The starting design is a 78-residue helical minibinder that lays its first and third helices against carbon monoxide dehydrogenase subunit G from Candidatus Sysuiplasma superficiale, or possibly one domain of it.

Target: MKFTGEFEVKADAGSVFDFLTDAHRMASLVPDVENMEVTESGDIRMTVRVGLSFIKGRFNLRMRILNRIPKSHAEIQGNGSGSGSSVDFHGYCDISEEQGRSRVKWSADVTIGGLAATMGSRMVQNASEKYIAQLVESFRKAFEK

Starting binder: NEEDEILKEFLMGVVEEMKDLIEQVKEKVGEEAVKEVEERLRAIEDFIKNNKINKEIQKAIARELEELEEKLESILNQ

Predicted structure:
Amino acid sequence: MKFTGEFEVKADAGSVFDFLTDAHRMASLVPDVENMEVTESGDIRMTVRVGLSFIKGRFNLRMRILNRIPKSHAEIQGNGSGSGSSVDFHGYCDISEEQGRSRVKWSADVTIGGLAATMGSRMVQNASEKYIAQLVESFRKAFEK
Amino acid sequence: NEEDEILKEFLMGVVEEMKDLIEQVKEKVGEEAVKEVEERLRAIEDFIKNNKINKEIQKAIARELEELEEKLESILNQ
């Protein structure tokens, strides 16, 4: 499944990039993070409790931020599993700055496995869109005055 | 067993989501419009609670729930 979107924030591209590539700040936007660590190699490991629709329970996530271009671009790649389901994901953000604002264009490729994959693609896509929308809104609020 | 419990927990999560969706649609289009969907969901819920669930049964129930969700969207968009 592929998801895309864009949003604007009232902040410079450097501030947006620093936030997007700060594992601890980004984790603060995720609902119900039970623990999180960043290894010396930069790998991010998280346990989150998901309660969105039929996707419930503890998920163990592993991810890495890749291909950083300061103020401009970053990528994320990872996987997770929990409650009989699995996810693999790869995403990126492109940041541009105009007139004192930053525009963030983002894309994510998501592959769902296990129990969640037995539901039709419509239900899985709708649940995913709801979760992603929550994350995007939380990010925007972090820059709102 | 553990498989049965895991599959039931998953399916009951879908049933809970369907109940919330039905309430949202009901508020917009009224009780009568969603009555058949509510009755079918209740029957599915009762089946899940009263029977052993294996992987084949889980997939069949998931398909039924997807059909109900499609029906709700059709009702909402009329």

From helix 1, the binder's Phe10 and Val14 lie against a hydrophobic patch that includes the target's Phe54 and Met119. Helix 3 runs past the target's Thr118, Gly120 and Arg122. Every structure and binding outcome here is computed, not measured. Each round mutates the template, the best design so far, and is compared with it.

## Round 1: three surface positions

What happens with glutamate 17 to alanine in helix 1, plus glutamate 69 to tyrosine and serine 74 to aspartate in helix 3? The design is predicted to bind more tightly and becomes the template. Ala17 gives up a hydrogen bond to target Ser53 and a salt bridge to Lys130, but adds contact with Phe54. Tyr69 stays against target Met123 and trades an Arg122 salt bridge for a hydrogen bond to Asn126. Previously idle, position 74 now pairs with Arg122. No single mutation can claim the gain.

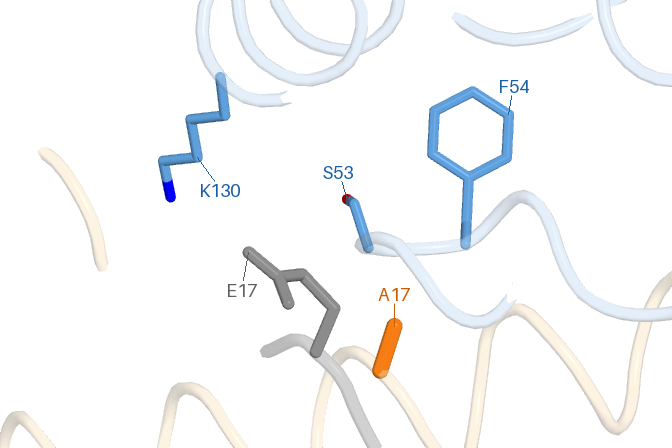
Glutamate 17 to alanine near target Ser53, Phe54 and Lys130, with the old side chain gray, the new orange and the target blue. The close-ups each come from a single predicted structure, whose polar contacts are dashed; some don't hold up in repeat predictions, and the text doesn't count them.

## Round 2: another ring

How does phenylalanine 10 to histidine, in helix 1, fare? Computed binding goes down sharply, and no reliable complex emerges. Phe10 nestles among target Phe54, Leu115, Ala116 and Met119, where a smaller, polar ring is probably a poor substitute.

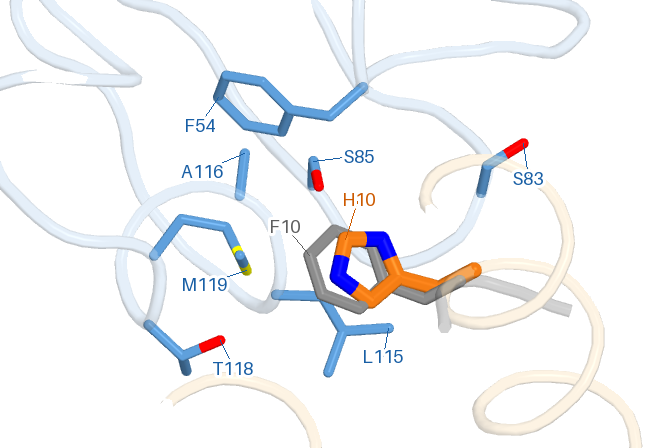
Phenylalanine 10 to histidine among target Phe54, Leu115, Ala116 and Met119.

## Round 3: moving charges

What about valine 14 to lysine in helix 1 with aspartate 74 to phenylalanine in helix 3? The predicted effect is strongly negative, and the binder's placement becomes uncertain. Lysine may bring a charge against target Phe54 and Met119, while phenylalanine cannot keep the Arg122 salt bridge. Either could be responsible.

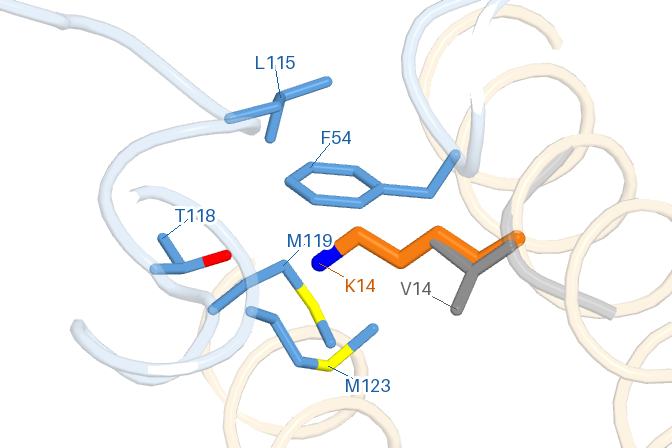
Valine 14 to lysine, overlaid on the earlier pose near target Phe54 and Met119.

## Round 4: position 16

Does glutamate 16 to isoleucine, in helix 1, matter? Computed binding holds about level, and the template stays. Both side chains only graze target Lys56, so their chemistry seems to count for little.

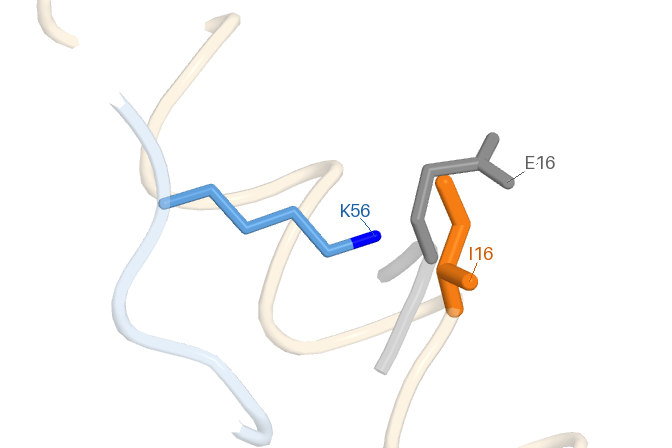
Glutamate 16 to isoleucine beside target Lys56.

## Round 5: two aromatics

What follows from phenylalanine 10 to leucine with tyrosine 69 to glutamine? The pair is predicted to diminish binding greatly, leaving no dependable pose. It removes one ring from the target's hydrophobic patch and another from beside Met123, and their effects cannot be separated here.

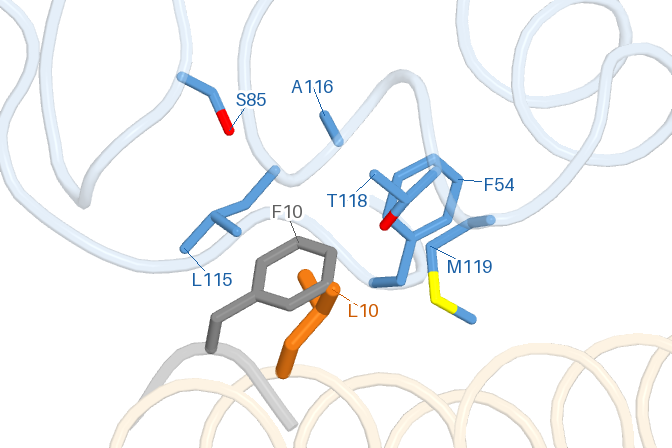
Phenylalanine 10 to leucine near target Phe54, Leu115 and Met119.

## Round 6: changing sizes

How about valine 14 to phenylalanine, with glutamine 58 to glutamate and glutamate 73 to aspartate in helix 3? This variant is predicted to bind more weakly. Phe14 reaches target Met123 but loses Phe54. Glu58 keeps the hydrogen bond to target Thr118 while fitting less closely against it, and Asp73 keeps the Arg122 salt bridge but drops a hydrogen bond to Asn126. The cost may be shared.

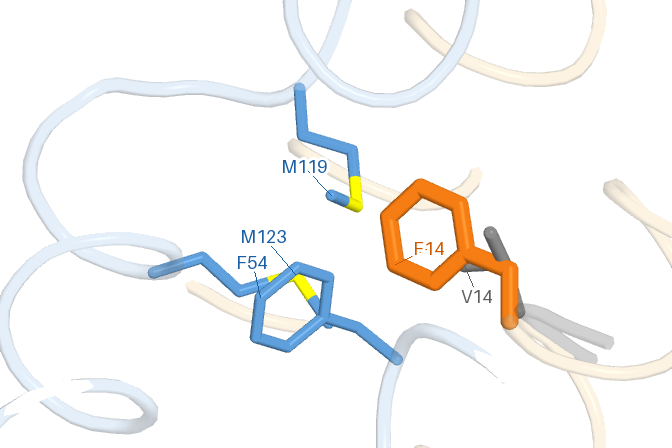
Valine 14 to phenylalanine among target Phe54, Met119 and Met123.

## Round 7: facing a glycine

What does glutamate 66 to threonine, in helix 3, do? It is predicted to boost binding greatly and joins the template. Glu66 simply rests on target Gly120, whereas Thr66 also hydrogen-bonds to its backbone. Glycine leaves the backbone accessible, which likely suits a short side chain bearing a hydroxyl. Nearby, binder Ala62 shifts from target Met119 to Thr118.

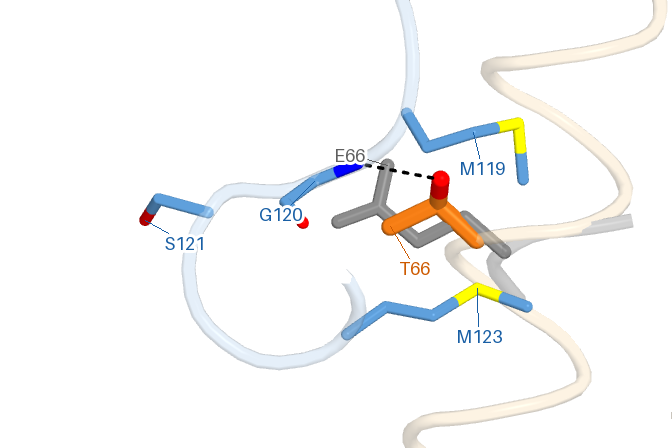
Glutamate 66 to threonine near target Met119, Gly120 and Ser121.

## Round 8: one turn apart

How does phenylalanine 10 to leucine fare alongside glycine 13 to methionine, also in helix 1? Computed binding falls steeply, with no trustworthy arrangement of the chains. Gly13 only brushes target Phe54 and Lys56. Methionine could crowd them, or the missing ring could be the problem.

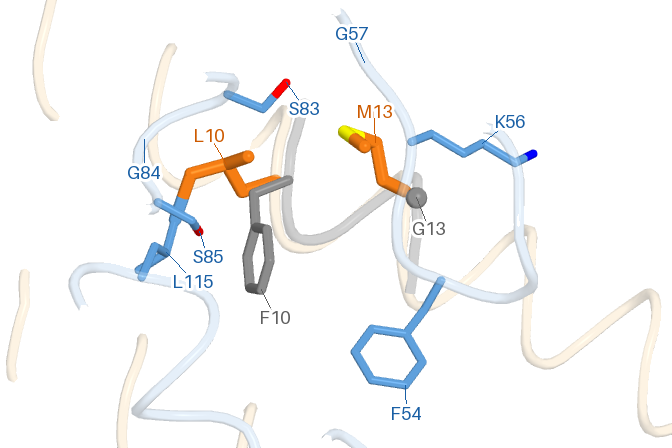
Phenylalanine 10 to leucine and glycine 13 to methionine near target Phe54, Lys56 and Leu115.

## Round 9: a positive charge

What comes of alanine 17 to lysine? The predicted effect is negative. Lys17 touches target Ser53 and Phe54 just as alanine does, though binder Glu70 loses contact with Arg122. Repulsion from target Lys130, the original glutamate's partner, is a plausible cause.

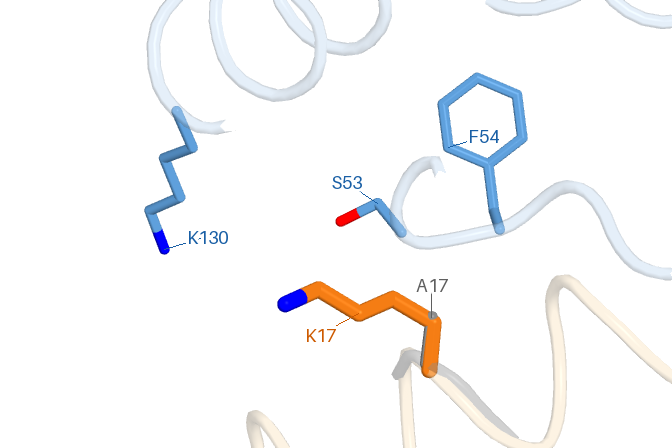
Alanine 17 to lysine near target Ser53, Phe54 and Lys130.

## Round 10: bulk on helix 3

What if glutamate 16 to aspartate accompanies alanine 62 to threonine and glutamate 70 to tyrosine, both in helix 3? The design is predicted to bind much more weakly. Asp16 remains peripheral, Thr62 adds target Met119 to its Thr118 contact, and Tyr70 still meets Arg122. However, binder Phe10 parts from target Phe54, and Gln58 loosens against Thr118. The added bulk may nudge the binder out of place.

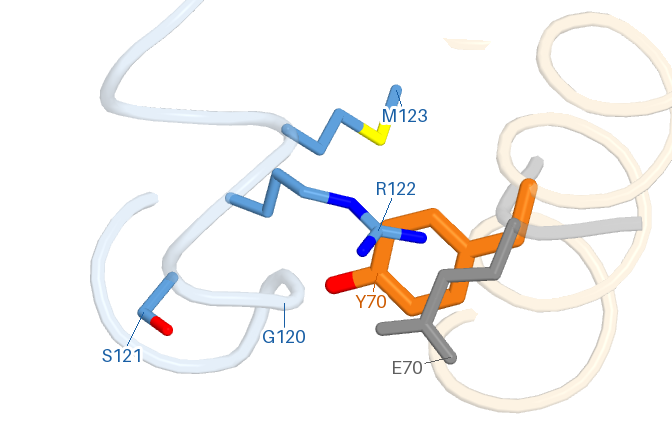
Glutamate 70 to tyrosine near target Ser121, Arg122 and Met123.

## Round 11: position 14

How does valine 14 to tyrosine perform alone? Computed binding drops substantially. Tyr14 gains target Met123 and a hydrogen bond to the Gly120 backbone, but both it and binder Phe10 lose Phe54. Binder contacts with Thr118 and Arg122 also shift. As phenylalanine hinted, a ring here seems too large, and a new hydrogen bond does not compensate.

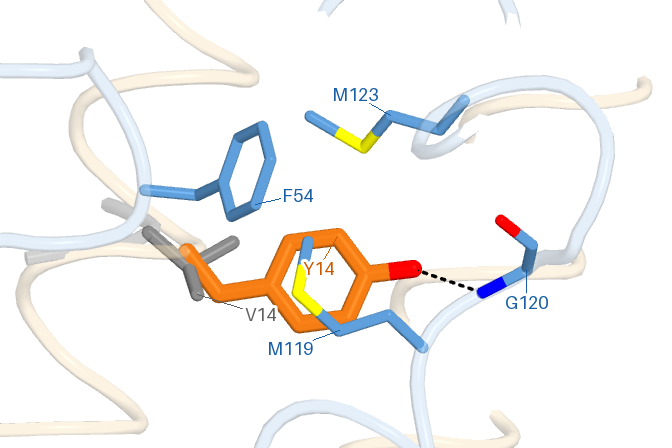
Valine 14 to tyrosine among target Phe54, Met119, Gly120 and Met123.

## Round 12: leucine and arginine

What about phenylalanine 10 to leucine with lysine 59 to arginine in helix 3? The predicted effect is heavily negative, and the docking is unresolved. Lys59 hardly reaches target Thr118 and arginine preserves its charge, so suspicion falls on position 10.

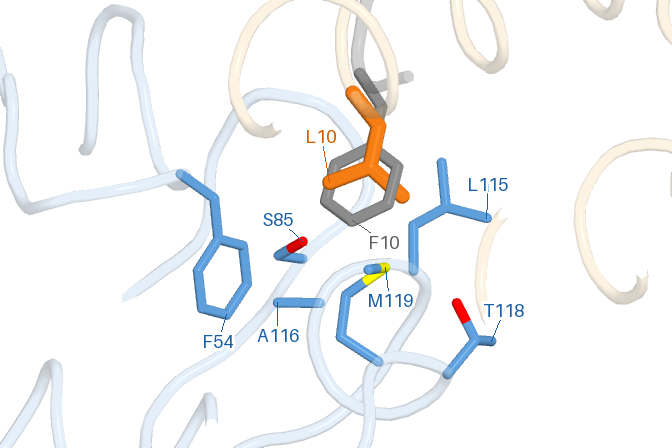
Phenylalanine 10 to leucine beside target Phe54, Ala116 and Met119.

## Round 13: three nonpolar side chains

What results from leucine 7 to methionine in helix 1, phenylalanine 10 to leucine and threonine 66 to valine? Predicted binding is far weaker, without a credible pose. Leu7 and Phe10 both touch target Leu115 in the template, so that patch is altered twice. Valine resembles threonine in shape but lacks the hydroxyl to bond with target Gly120.

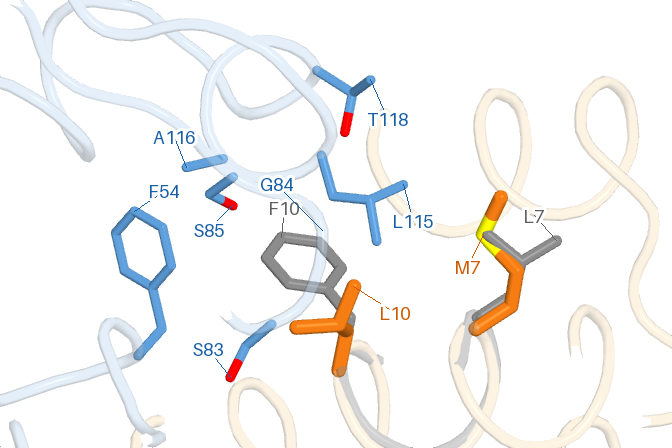
Phenylalanine 10 to leucine and leucine 7 to methionine, overlaid on the earlier pose near target Phe54 and Leu115.

## Round 14: glutamate and leucine

How do phenylalanine 10 to glutamate and alanine 62 to leucine fare? They are predicted to diminish binding severely, and the model settles on no convincing complex. Burying a charge in the hydrophobic patch is probably costly, and leucine may be too big beside target Thr118.

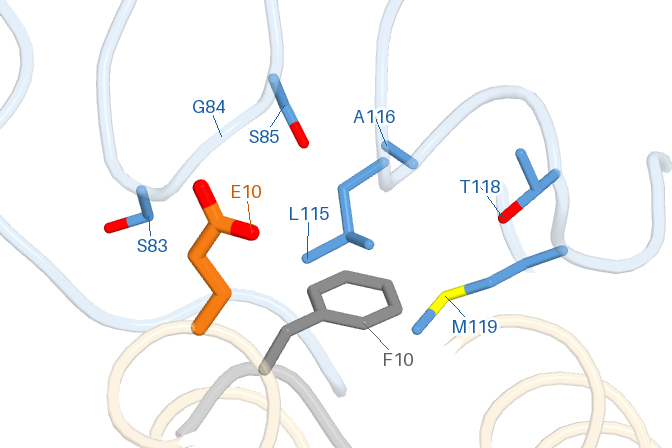
Phenylalanine 10 to glutamate near target Leu115, Ala116 and Met119.

## Round 15: revisiting position 17

What does alanine 17 to glutamate do with lysine 59 to arginine? Computed binding is essentially unchanged, so neither is kept. Glu17 retains target Ser53 and Phe54 without recovering its original polar bonds, and Arg59 stays at the fringe of Thr118. Alanine therefore looks dispensable at 17.

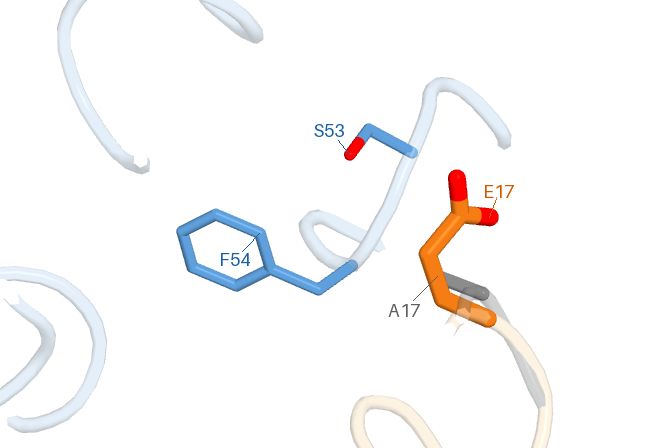
Alanine 17 to glutamate beside target Ser53 and Phe54.

## Round 16: two similar replacements

What about methionine 18 to isoleucine in helix 1 with glutamate 70 to aspartate? Computed binding goes up, and both enter the template. Position 18 only skims target Met123 either way, and Asp70 draws back from Arg122. Binder Glu73 now leans on Arg122 and loses its hydrogen bond to Asn126. These contacts don't clearly explain the gain.

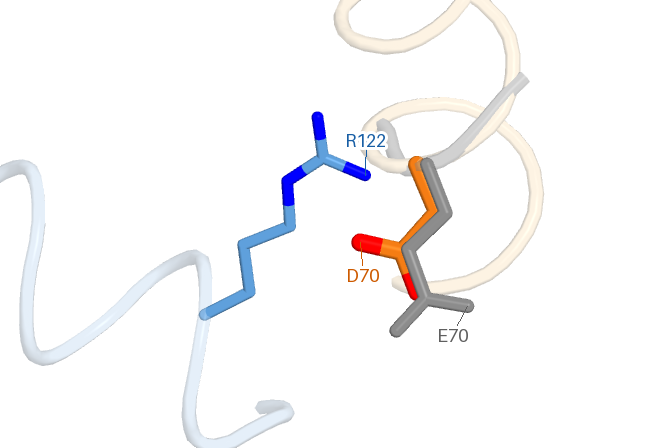
Glutamate 70 to aspartate beside target Arg122.

## Round 17: polar substitutions

What happens with leucine 7 to lysine, glycine 13 to asparagine and, in helix 2, lysine 35 to arginine? The trio is predicted to bind more tightly and is carried forward. Lys7 largely lets go of target Leu115, while Asn13 settles against Phe54 and Lys56, which glycine scarcely reaches. Position 35 makes no lasting contact, and binder Glu73 gains a salt bridge to Arg122. Asn13 is a plausible contributor, though never tested alone.

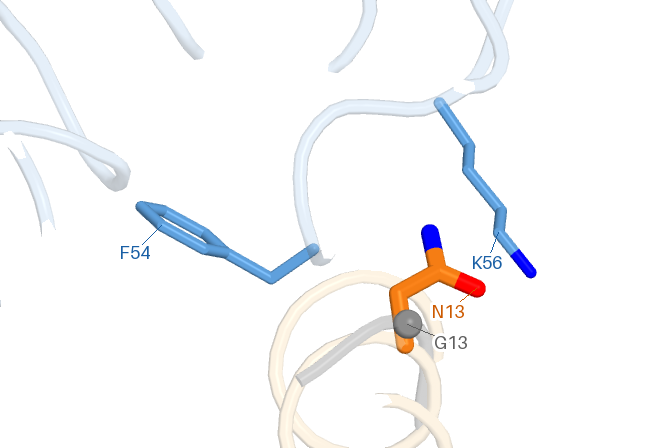
Glycine 13 to asparagine near target Phe54 and Lys56.

## Round 18: along helix 3

How do glutamine 58 to leucine, alanine 62 to serine and glutamate 73 to proline fare? The predicted effect is negative. Leu58 keeps target Leu115 but loses Thr118, whose hydrogen bond passes to Ser62. Binder positions 73 and 74 both lose their Arg122 salt bridges, although Asp70 gains one. Proline may also distort the helix.

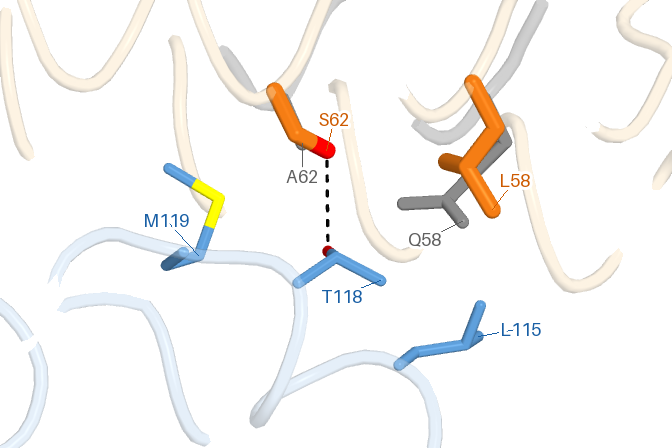
Glutamine 58 to leucine and alanine 62 to serine near target Leu115, Thr118 and Met119.

## Round 19: leucine alone

What does phenylalanine 10 to leucine do by itself? Computed binding goes down sharply. Leu10 keeps target Phe54 and Leu115 but loses Ala116 and Met119, and binder Ala17 slips off Phe54. Added contacts from binder Lys7 and Ala62 don't make up for it. Hydrophobicity alone appears insufficient without the ring's size and shape.

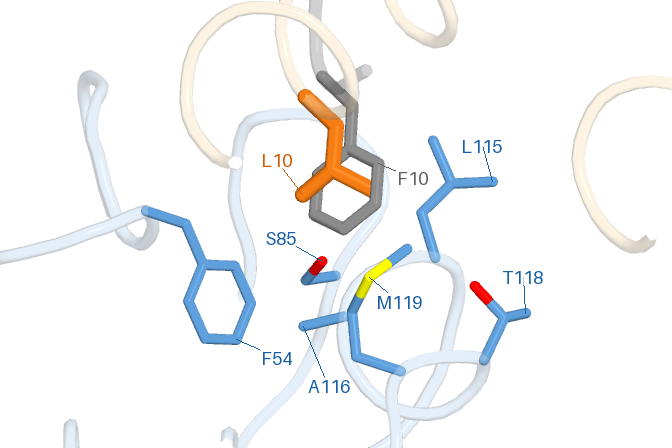
Phenylalanine 10 to leucine among target Phe54, Leu115, Ala116 and Met119.

## What the predictions favor

The best design comes from round 17 and carries the mutations of rounds 1, 7, 16 and 17. It is predicted to bind far more tightly than the start, with a confidently modelled interface.

Final binder: NEEDEIKKEFLMNVVEAIKDLIEQVKEKVGEEAVREVEERLRAIEDFIKNNKINKEIQKAIARELTELYDKLEDILNQ

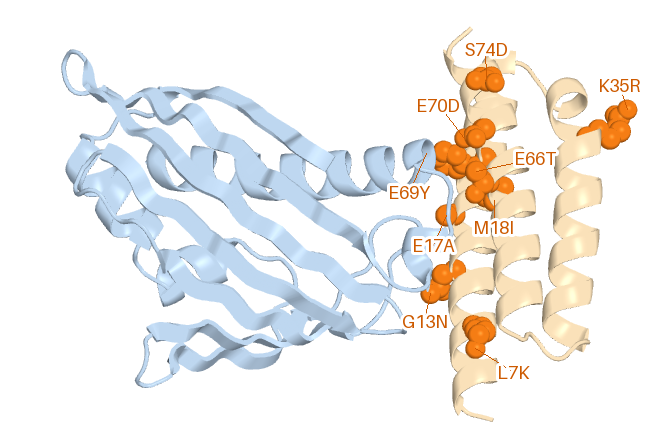
The whole final complex, with the target pale blue, the binder pale orange and side chains that differ from the start as orange spheres.

On helix 1, the predictions favor phenylalanine at 10, filling the target's Phe54, Leu115, Ala116 and Met119 patch, and a compact valine at 14. Asn13 and Ala17 also border target Phe54, though glutamate seems tolerated at 17.

On helix 3, the clearest preference is threonine at 66, bonded to the target's Gly120 backbone. With support only from combined mutations, the predictions also favor Gln58 and a small residue at 62 against target Thr118, Tyr69 against Met123 and Asn126, and acidic residues at 73 and 74 facing Arg122.

They argue against replacing Phe10, putting rings at 14 or lysine at 17, and, less certainly, lysine at 14, bulk at 62 or proline at 73. Above all, this target appears to want a snug fit around Phe54 and Met119, with short-range polar bonds alongside.